The starting design is a 72-residue helical minibinder that lays its fourth helix across the target's strands and loops, while its tail runs alongside one of the strands. The target is [ribosomal protein uS5]-alanine N-acetyltransferase from Pseudomonadota.

Target: MTFPATGIHTDRLLLLPAHPSHARALQAYLLENRDFLKPWEPSRDEAFFELTAITERLETMADKTTNGEALHLLIFSHGTIIGACNFSNIVRGAFQACHLGYALAESVQGKGLMHEALTTAIAHVFDAMQLHRIMANYRPENERSARLLARLGFEREGEARAYLKINGVWADHVLTALINPNDI

Starting design: MLKEEFKKMAEKLEKLIADPKVRDNMSPEQLDKFAEIMKNIDNPTEKDIAILFLLLNAASIAADGYGQTGVG

Predicted structure:
Amino acid sequence: MTFPATGIHTDRLLLLPAHPSHARALQAYLLENRDFLKPWEPSRDEAFFELTAITERLETMADKTTNGEALHLLIFSHGTIIGACNFSNIVRGAFQACHLGYALAESVQGKGLMHEALTTAIAHVFDAMQLHRIMANYRPENERSARLLARLGFEREGEARAYLKINGVWADHVLTALINPNDI
Amino acid sequence: MLKEEFKKMAEKLEKLIADPKVRDNMSPEQLDKFAEIMKNIDNPTEKDIAILFLLLNAASIAADGYGQTGVG
Repeated sequence: MTFPATGIHTDRLLLLPAHPSHARALQAYLLENRDFLKPWEPSRDEAFFELTAITERLETMADKTTNGEALHLLIFSHGTIIGACNFSNIVRGAFQACHLGYALAESVQGKGLMHEALTTAIAHVFDAMQLHRIMANYRPENERSARLLARLGFEREGEARAYLKINGVWADHVLTALINPNDI
Repeated sequence: MLKEEFKKMAEKLEKLIADPKVRDNMSPEQLDKFAEIMKNIDNPTEKDIAILFLLLNAASIAADGYGQTGVG
């Protein structure tokens, strides 16, 4: 089931599928939040933030969303991108699963906005796309993500030691998953 | 079934790590683990596929950041 091209509204947000037309708005978000997000993501070179590279990534994200390989959503508040949530590497067959990643702007932290966005997005993934399982991994130090995922019902399944290289250091991650409550 | 899903995921991972930028952000241990579970390509276990899925997610994050859990 395809996510509507015109997006889905929540109480305060608009969730839109990634599309290259949003490249300048995404660039602004990425540049503005570069330092804030740095502790949680792999290092990026300067080319990553260039408009051409961002446009190409959005084209790929849009293609994968159309093909059912992923669901890539941009989070808008009052016409401005304030974050993203991405359900990637959708595997059908025996697993019916994907991985979840997300980020939110520094200026809007602590207001329940990512919980609001993910509640709506997860409902679409489970109800419209009929996936069984969503996995999300976070650094143990990321207490905000730990609490957010727990509030959404994600449960710990393990640990991946030295999972990602972040700021030159191999970082452990906690492994969590959420099971579709309507797919027992 | 498990074999077909394993092969599809392995092909995706192989394509990602063909890029040196992605491969350089994967540890030697992760690459060794990929090689090890590929020995079971004709009869993969559910554990082999779970490991492959985790490795695929790590490679995807290294490439574009899609599966990264930032600050929410």

Every structure and binding outcome here is a computer prediction, with no experiment behind it. Each mutant is built from the best design so far and compared with it, and its substitutions carry forward only where I say so. Substituted residues belong to the binder, and the residues they touch belong to the target.

What do Leu54 to Lys and Ala63 to Thr do to recognition? In the fourth helix, Leu54 rests against the target's Tyr163 and Leu175, while Ala63 grazes Arg44.

Prediction: Recognition suffers. Lys54 keeps Tyr163 but loses Leu175, and binder Lys21 loses its salt bridge to Asp45. Lysine may be a poor replacement for leucine's greasy surface.

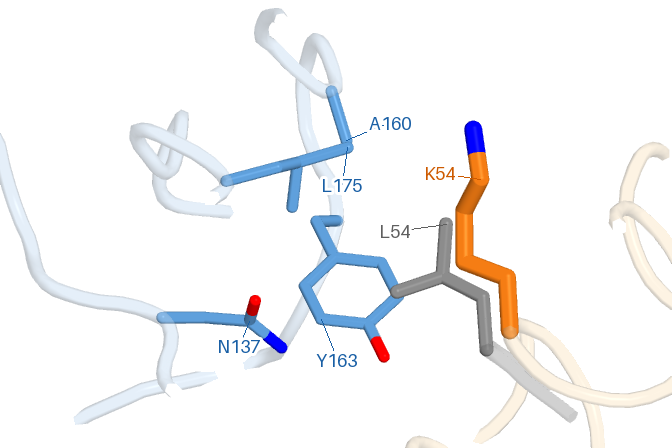
Leu54 to Lys, with the old side chain gray, the new one orange, and target residues including Tyr163 and Leu175 blue. Each close-up shows one of several predicted models, with close polar atoms joined by dashes; the description keeps to bonds found in a majority of the models.

Are Ser27 to Thr and Phe53 to His bad news for binding? Loop residue Ser27 touches Trp170, and Phe53, in the fourth helix, covers Asn89, Val91, Ala97, His99 and Met135.

Prediction: No, the news is neutral. Thr27 keeps Trp170, and His53 hydrogen-bonds to Asn89's backbone. Losing the binder's Lys21 salt bridge and some tail packing may offset that bond.

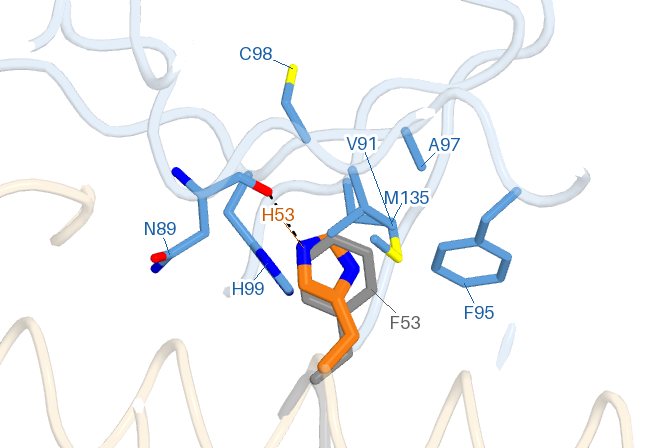
Phe53 to His, with target Asn89, His99 and Met135.

Does a mutant with Phe53 to Ser and Leu54 to Glu bind more tightly? The original pair offers hydrophobic surface to Met135 and Leu175.

Prediction: No, binding is essentially unchanged. Ser53 makes little contact, but Glu54 hydrogen-bonds to His99, Asn137 and Tyr163, perhaps compensating for the missing ring.

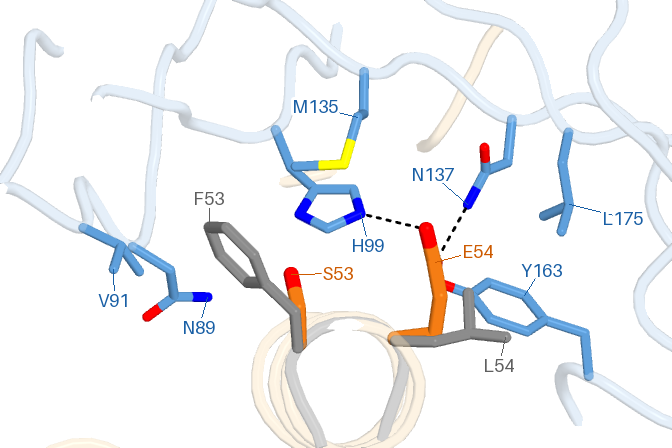
Phe53 to Ser and Leu54 to Glu, with target His99, Asn137 and Tyr163.

How does recognition respond to Leu2 to Met, Phe53 to Tyr, Asn57 to Gln and Tyr66 to Lys? The originals touch Phe95, Met135, Tyr163 and His72, respectively.

Prediction: It suffers. Tyr53 and Gln57 find new hydrogen bonds, but Gln57 gives up Tyr163 and Met2 leaves Phe95. Lys66 sits near target Arg57, where like charges probably repel.

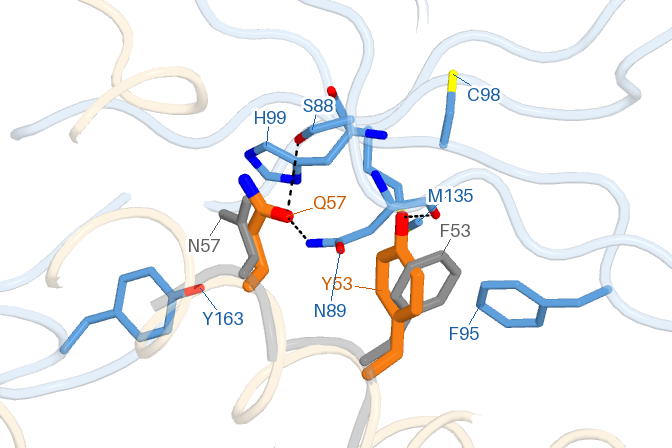
Phe53 to Tyr and Asn57 to Gln, with target Ser88, Asn89 and His99.

Do Asn25 to Leu, Gly67 to His, Gly70 to Tyr and Val71 to Glu hurt binding? Asn25 and Gly67 make only glancing contacts, while the backbones of tail residues Gly70 and Val71 pair with Tyr102 and Leu104.

Prediction: Yes, binding suffers. Tyr70 takes Val71's place against Phe36 and Trp40, Glu71 moves to Leu148, and both positions lose their backbone pairing. The glycine's site probably cannot hold a ring.

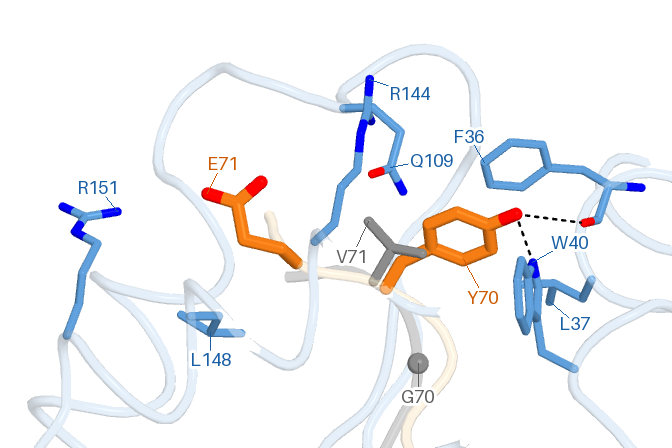
Gly70 to Tyr and Val71 to Glu near target Phe36, Trp40 and Leu148, with the old binder overlaid on the new pose.

Is binding tighter with Leu54 to Tyr and Ala62 to Thr? Leu54 lies against Tyr163 and Leu175, and Ala62 brushes Pro42 and Arg44.

Prediction: No, it is weaker. Tyr54 reaches Met135 but stops packing against Tyr163, which may outweigh Thr62's new backbone hydrogen bond to Arg44.

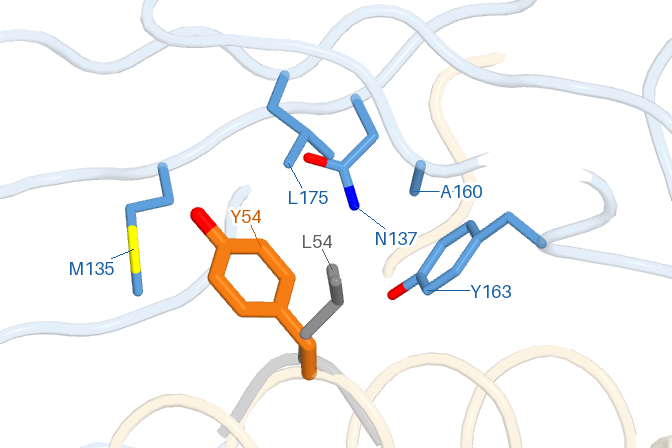
Leu54 to Tyr, with target Met135, Tyr163 and Leu175.

What is the effect of Glu5 to Arg, Leu56 to Tyr, Gln68 to Met and Gly72 to Ser? Glu5 touches Phe95, Leu56 meets Asn89, Gln68 hydrogen-bonds to Trp40 and Tyr102, and Gly72 skims Leu104.

Prediction: Recognition suffers greatly. The binder can no longer be placed reliably, so contacts cannot identify the cause.

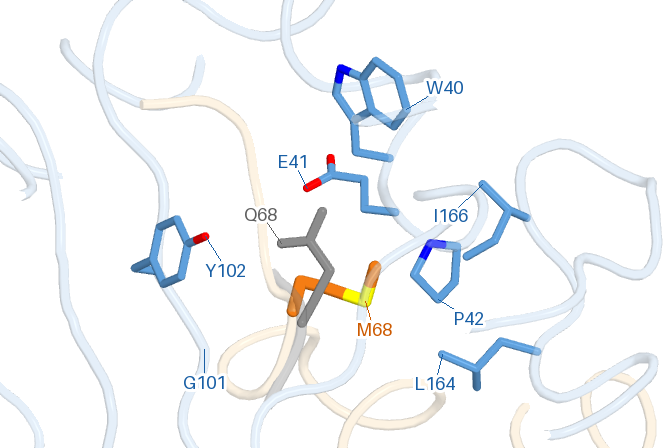
Gln68 to Met, with target Trp40, Glu41 and Tyr102.

Are Lys12 to Thr and Leu56 to Thr bad news? Both originals meet Asn89, Lys12 only faintly.

Prediction: Yes, binding suffers. Thr12 has no lasting contact and Thr56 hardly reaches Asn89, suggesting that threonine is too short here.

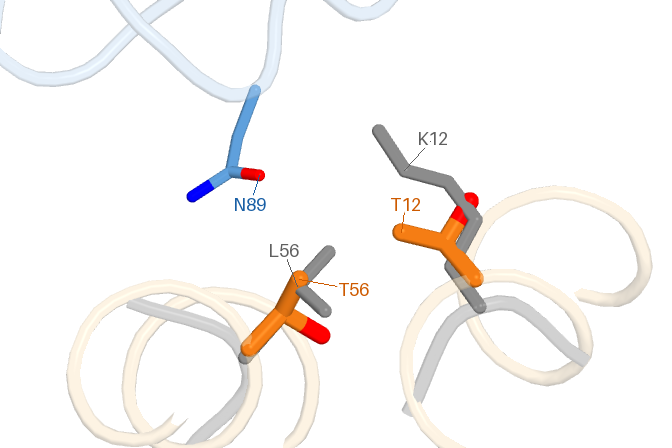
Lys12 to Thr and Leu56 to Thr, with target Asn89.

Do Ile49 to Leu, Phe53 to His, Ile61 to Val and Thr69 to Ala tighten binding? Ile49 touches Phe95, Phe53 covers the His99 patch, Ile61 meets Pro42 and Leu164, and Thr69 contacts Tyr102 and Asn137.

Prediction: Yes, and all four carry forward. Leu49 and Val61 keep the same partners, Ala69 meets Tyr102 and Tyr138, and His53 hydrogen-bonds to His99 and Asn89's backbone. A polar ring plausibly suits this partly polar patch, but the earlier His53 mutant was neutral, so histidine alone cannot take the credit.

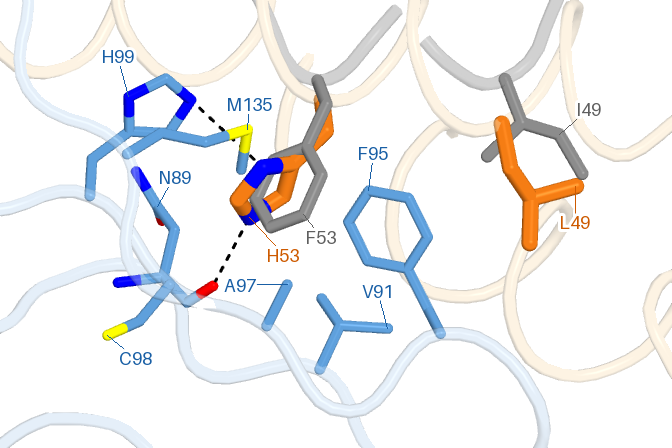
Phe53 to His and Ile49 to Leu, with target Asn89, Phe95 and His99.

What happens to recognition with Glu5 to Arg, Ala50 to Leu, His53 to Arg and Asp64 to Lys? Glu5 now lies along Val91, Arg92 and Gly93, His53 bonds to Asn89 and His99, Ala50 grazes Phe95, and Asp64 grazes Arg44.

Prediction: It falls sharply, leaving no dependable placement. Added positive charge near target arginines could be responsible, but that is a guess.

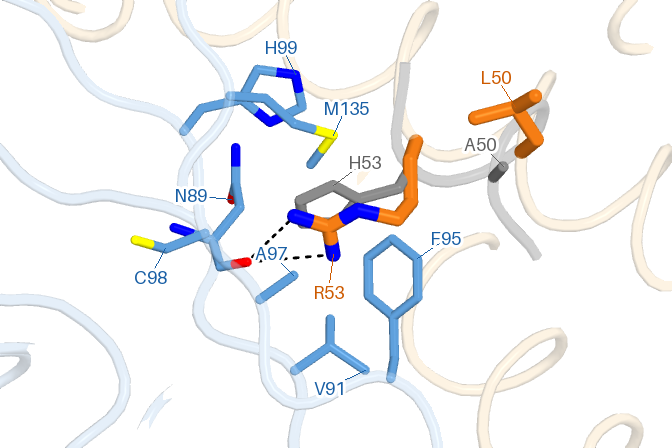
His53 to Arg and Ala50 to Leu, with target Phe95 and His99.

Do Glu5 to Leu and Ala58 to Phe hurt binding? Glu5 sits on the Val91 loop, and Ala58, in the fourth helix, lies against Tyr163.

Prediction: Yes, severely. Leu5 keeps only Val91. Phe58 reaches Ala160, Leu164 and His173, but binder Leu54 loses its hold on Tyr163. Despite its new contacts, the bulky ring may wedge the helix out of position.

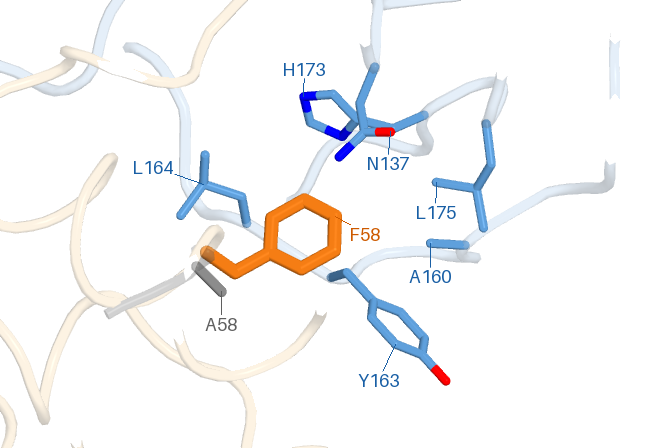
Ala58 to Phe, with target Tyr163, Leu164 and His173.

Is binding tighter with Glu5 to Ser and Tyr66 to Asn? Glu5 contacts the Val91 loop, and tail residue Tyr66 covers Met61, His72 and Asn86.

Prediction: No, it is essentially unchanged. Ser5 only brushes the loop and Asn66 loses Met61, so those contacts appear dispensable.

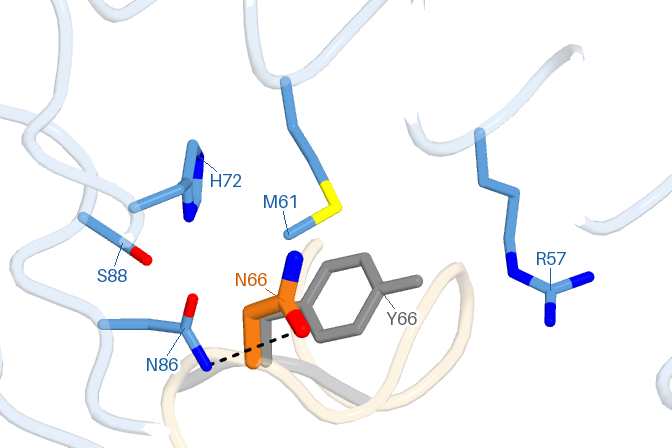
Tyr66 to Asn, with target Met61, His72 and Asn86.

How do Glu5 to Trp, Ser27 to Asp, Tyr66 to Gln and Gly70 to Asn affect recognition? The first three touch Val91, Trp170 and His72, respectively, while Gly70's backbone bonds to Tyr102, Asn142 and Ser145.

Prediction: Recognition suffers. Asn70 keeps those bonds and meets Trp40 and Ala103, but binder Ala69 loses Tyr138 and binder His53 loses its bond to His99. Crowding in the tail is one possible cause.

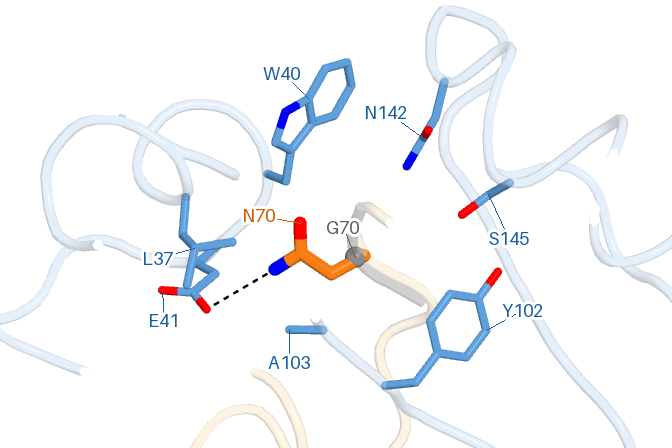
Gly70 to Asn, with target Trp40, Tyr102 and Ala103.

Are Ala69 to Ile and Gly72 to Gln bad news? Ala69 touches Tyr102 and Tyr138, while the terminal Gly72 merely skims the surface around Leu104.

Prediction: No, binding rises, and both carry forward. Ile69 extends its reach to Leu100, Gly101, Ala136 and Asn137. Gln72 lies against Tyr102, Leu104, Met114 and Leu148 and hydrogen-bonds to Gln109, Gly110 and Arg144. The larger residues probably fill space that was empty.

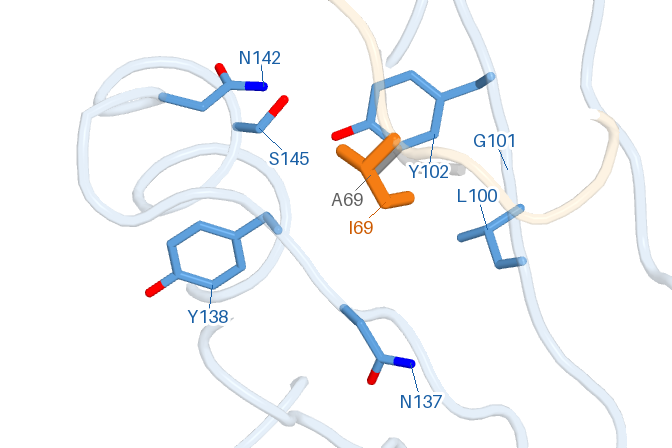
Ala69 to Ile, with target Leu100, Tyr102 and Tyr138.

Do Lys8 to Glu and Ser60 to Thr tighten binding? Lys8, in the first helix, has no lasting partner, and Ser60 hydrogen-bonds to Asn89.

Prediction: Yes, and both are kept. Thr60 preserves the bond, Glu8 reaches Val91, and binder Met9 and Leu49 gain contact with Phe95. The helices may sit more snugly against this loop.

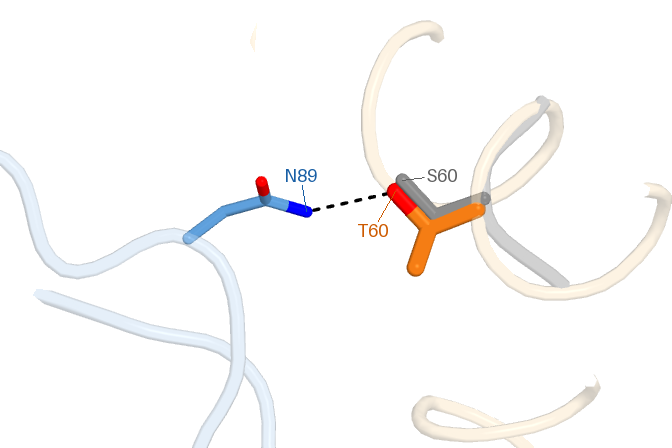
Ser60 to Thr, with target Asn89.

What do Asn25 to Tyr, His53 to Ser, Gly67 to Asn and Ile69 to Val do to recognition? Asn25 grazes Lys165 and Gly67 grazes Gly101, while His53 bonds to Asn89 and His99, and Ile69 nestles among Leu100, Tyr102 and Tyr138.

Prediction: Recognition suffers. Tyr25 gains Pro42, but Ser53 loses the hydrogen bonds and Val69 makes only light contact. Shrinking these side chains likely leaves gaps.

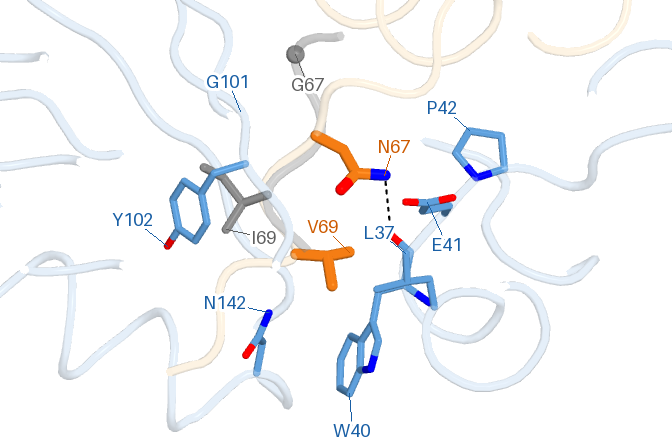
Ile69 to Val and Gly67 to Asn, with target Gly101, Tyr102 and Asn142.

Do Glu5 to Thr and Ala50 to Ile hurt binding? Glu5 touches Val91 and Gly93 and bonds to Ala94's backbone, while Ala50 brushes Phe95.

Prediction: No, they are neutral. Thr5 keeps the bond, and Ile50 meets Phe95 and Arg133. Losses elsewhere, including binder Ala58's bond to Tyr163, may cancel the gain.

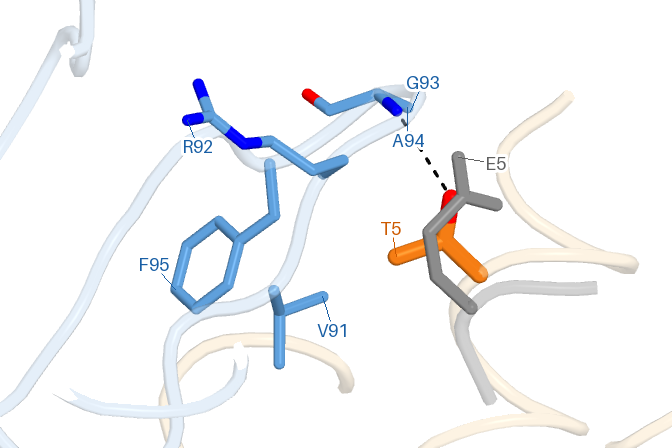
Glu5 to Thr, with target Val91, Gly93 and Ala94.

Does a mutant with Met9 to Ile and Ile69 to Ala bind more tightly? Met9 touches Val91 and Phe95, and Ile69 reaches in to Leu100 and Gly101.

Prediction: No, binding is weaker. Ile9 keeps both partners, whereas Ala69 gains a backbone bond to Asn137 but loses Leu100 and Gly101. That lost packing is the likelier cause.

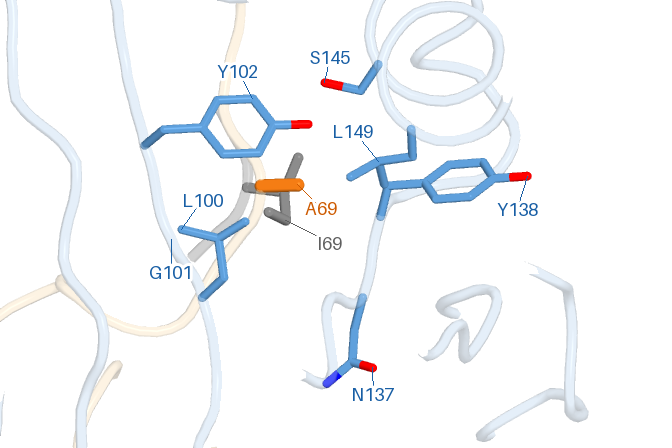
Ile69 to Ala, with target Leu100, Gly101 and Asn137.

The best design overall carries Glu8, Leu49, His53, Thr60, Val61, Ile69 and Gln72, and is predicted to bind far better than the start.

Final design: MLKEEFKEMAEKLEKLIADPKVRDNMSPEQLDKFAEIMKNIDNPTEKDLAILHLLLNAATVAADGYGQIGVQ

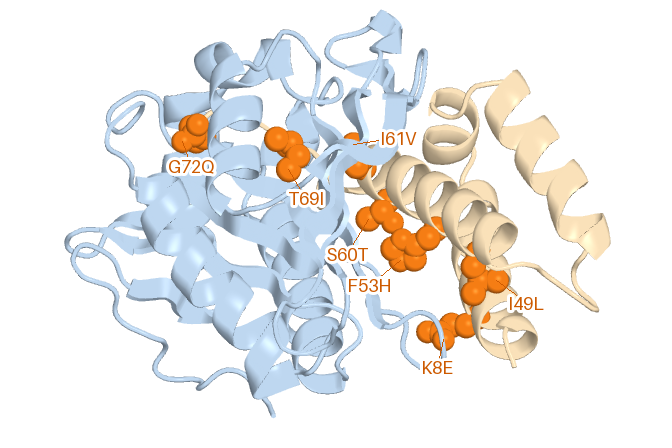
The final complex, with the target pale blue, the binder pale orange, and side chains that differ from the start as orange spheres.

So what does this target want? The predictions favor a closely seated fourth helix and a tail that fills the available space, though substitutions always came in groups, so individual roles are inferred. On the helix, they favor a hydrogen-bonding ring at 53, leucines at 54 and 56, a small residue at 58 against target Tyr163, and a hydroxyl at 60 for target Asn89. Serine at 53 paired with glutamate at 54 appears to be a workable alternative to the starting pair. In the tail, they favor isoleucine at 69, glycine at 70, valine at 71 and a long polar side chain at 72, with the backbone paired to target Tyr102 and Leu104.

Binder positions 5 and 66 tolerate small polar residues. The predictions argue against bulk at 58 or 70, lysine or tyrosine at 54, shorter side chains at 56 or 69, and added positive charge near the target's arginines.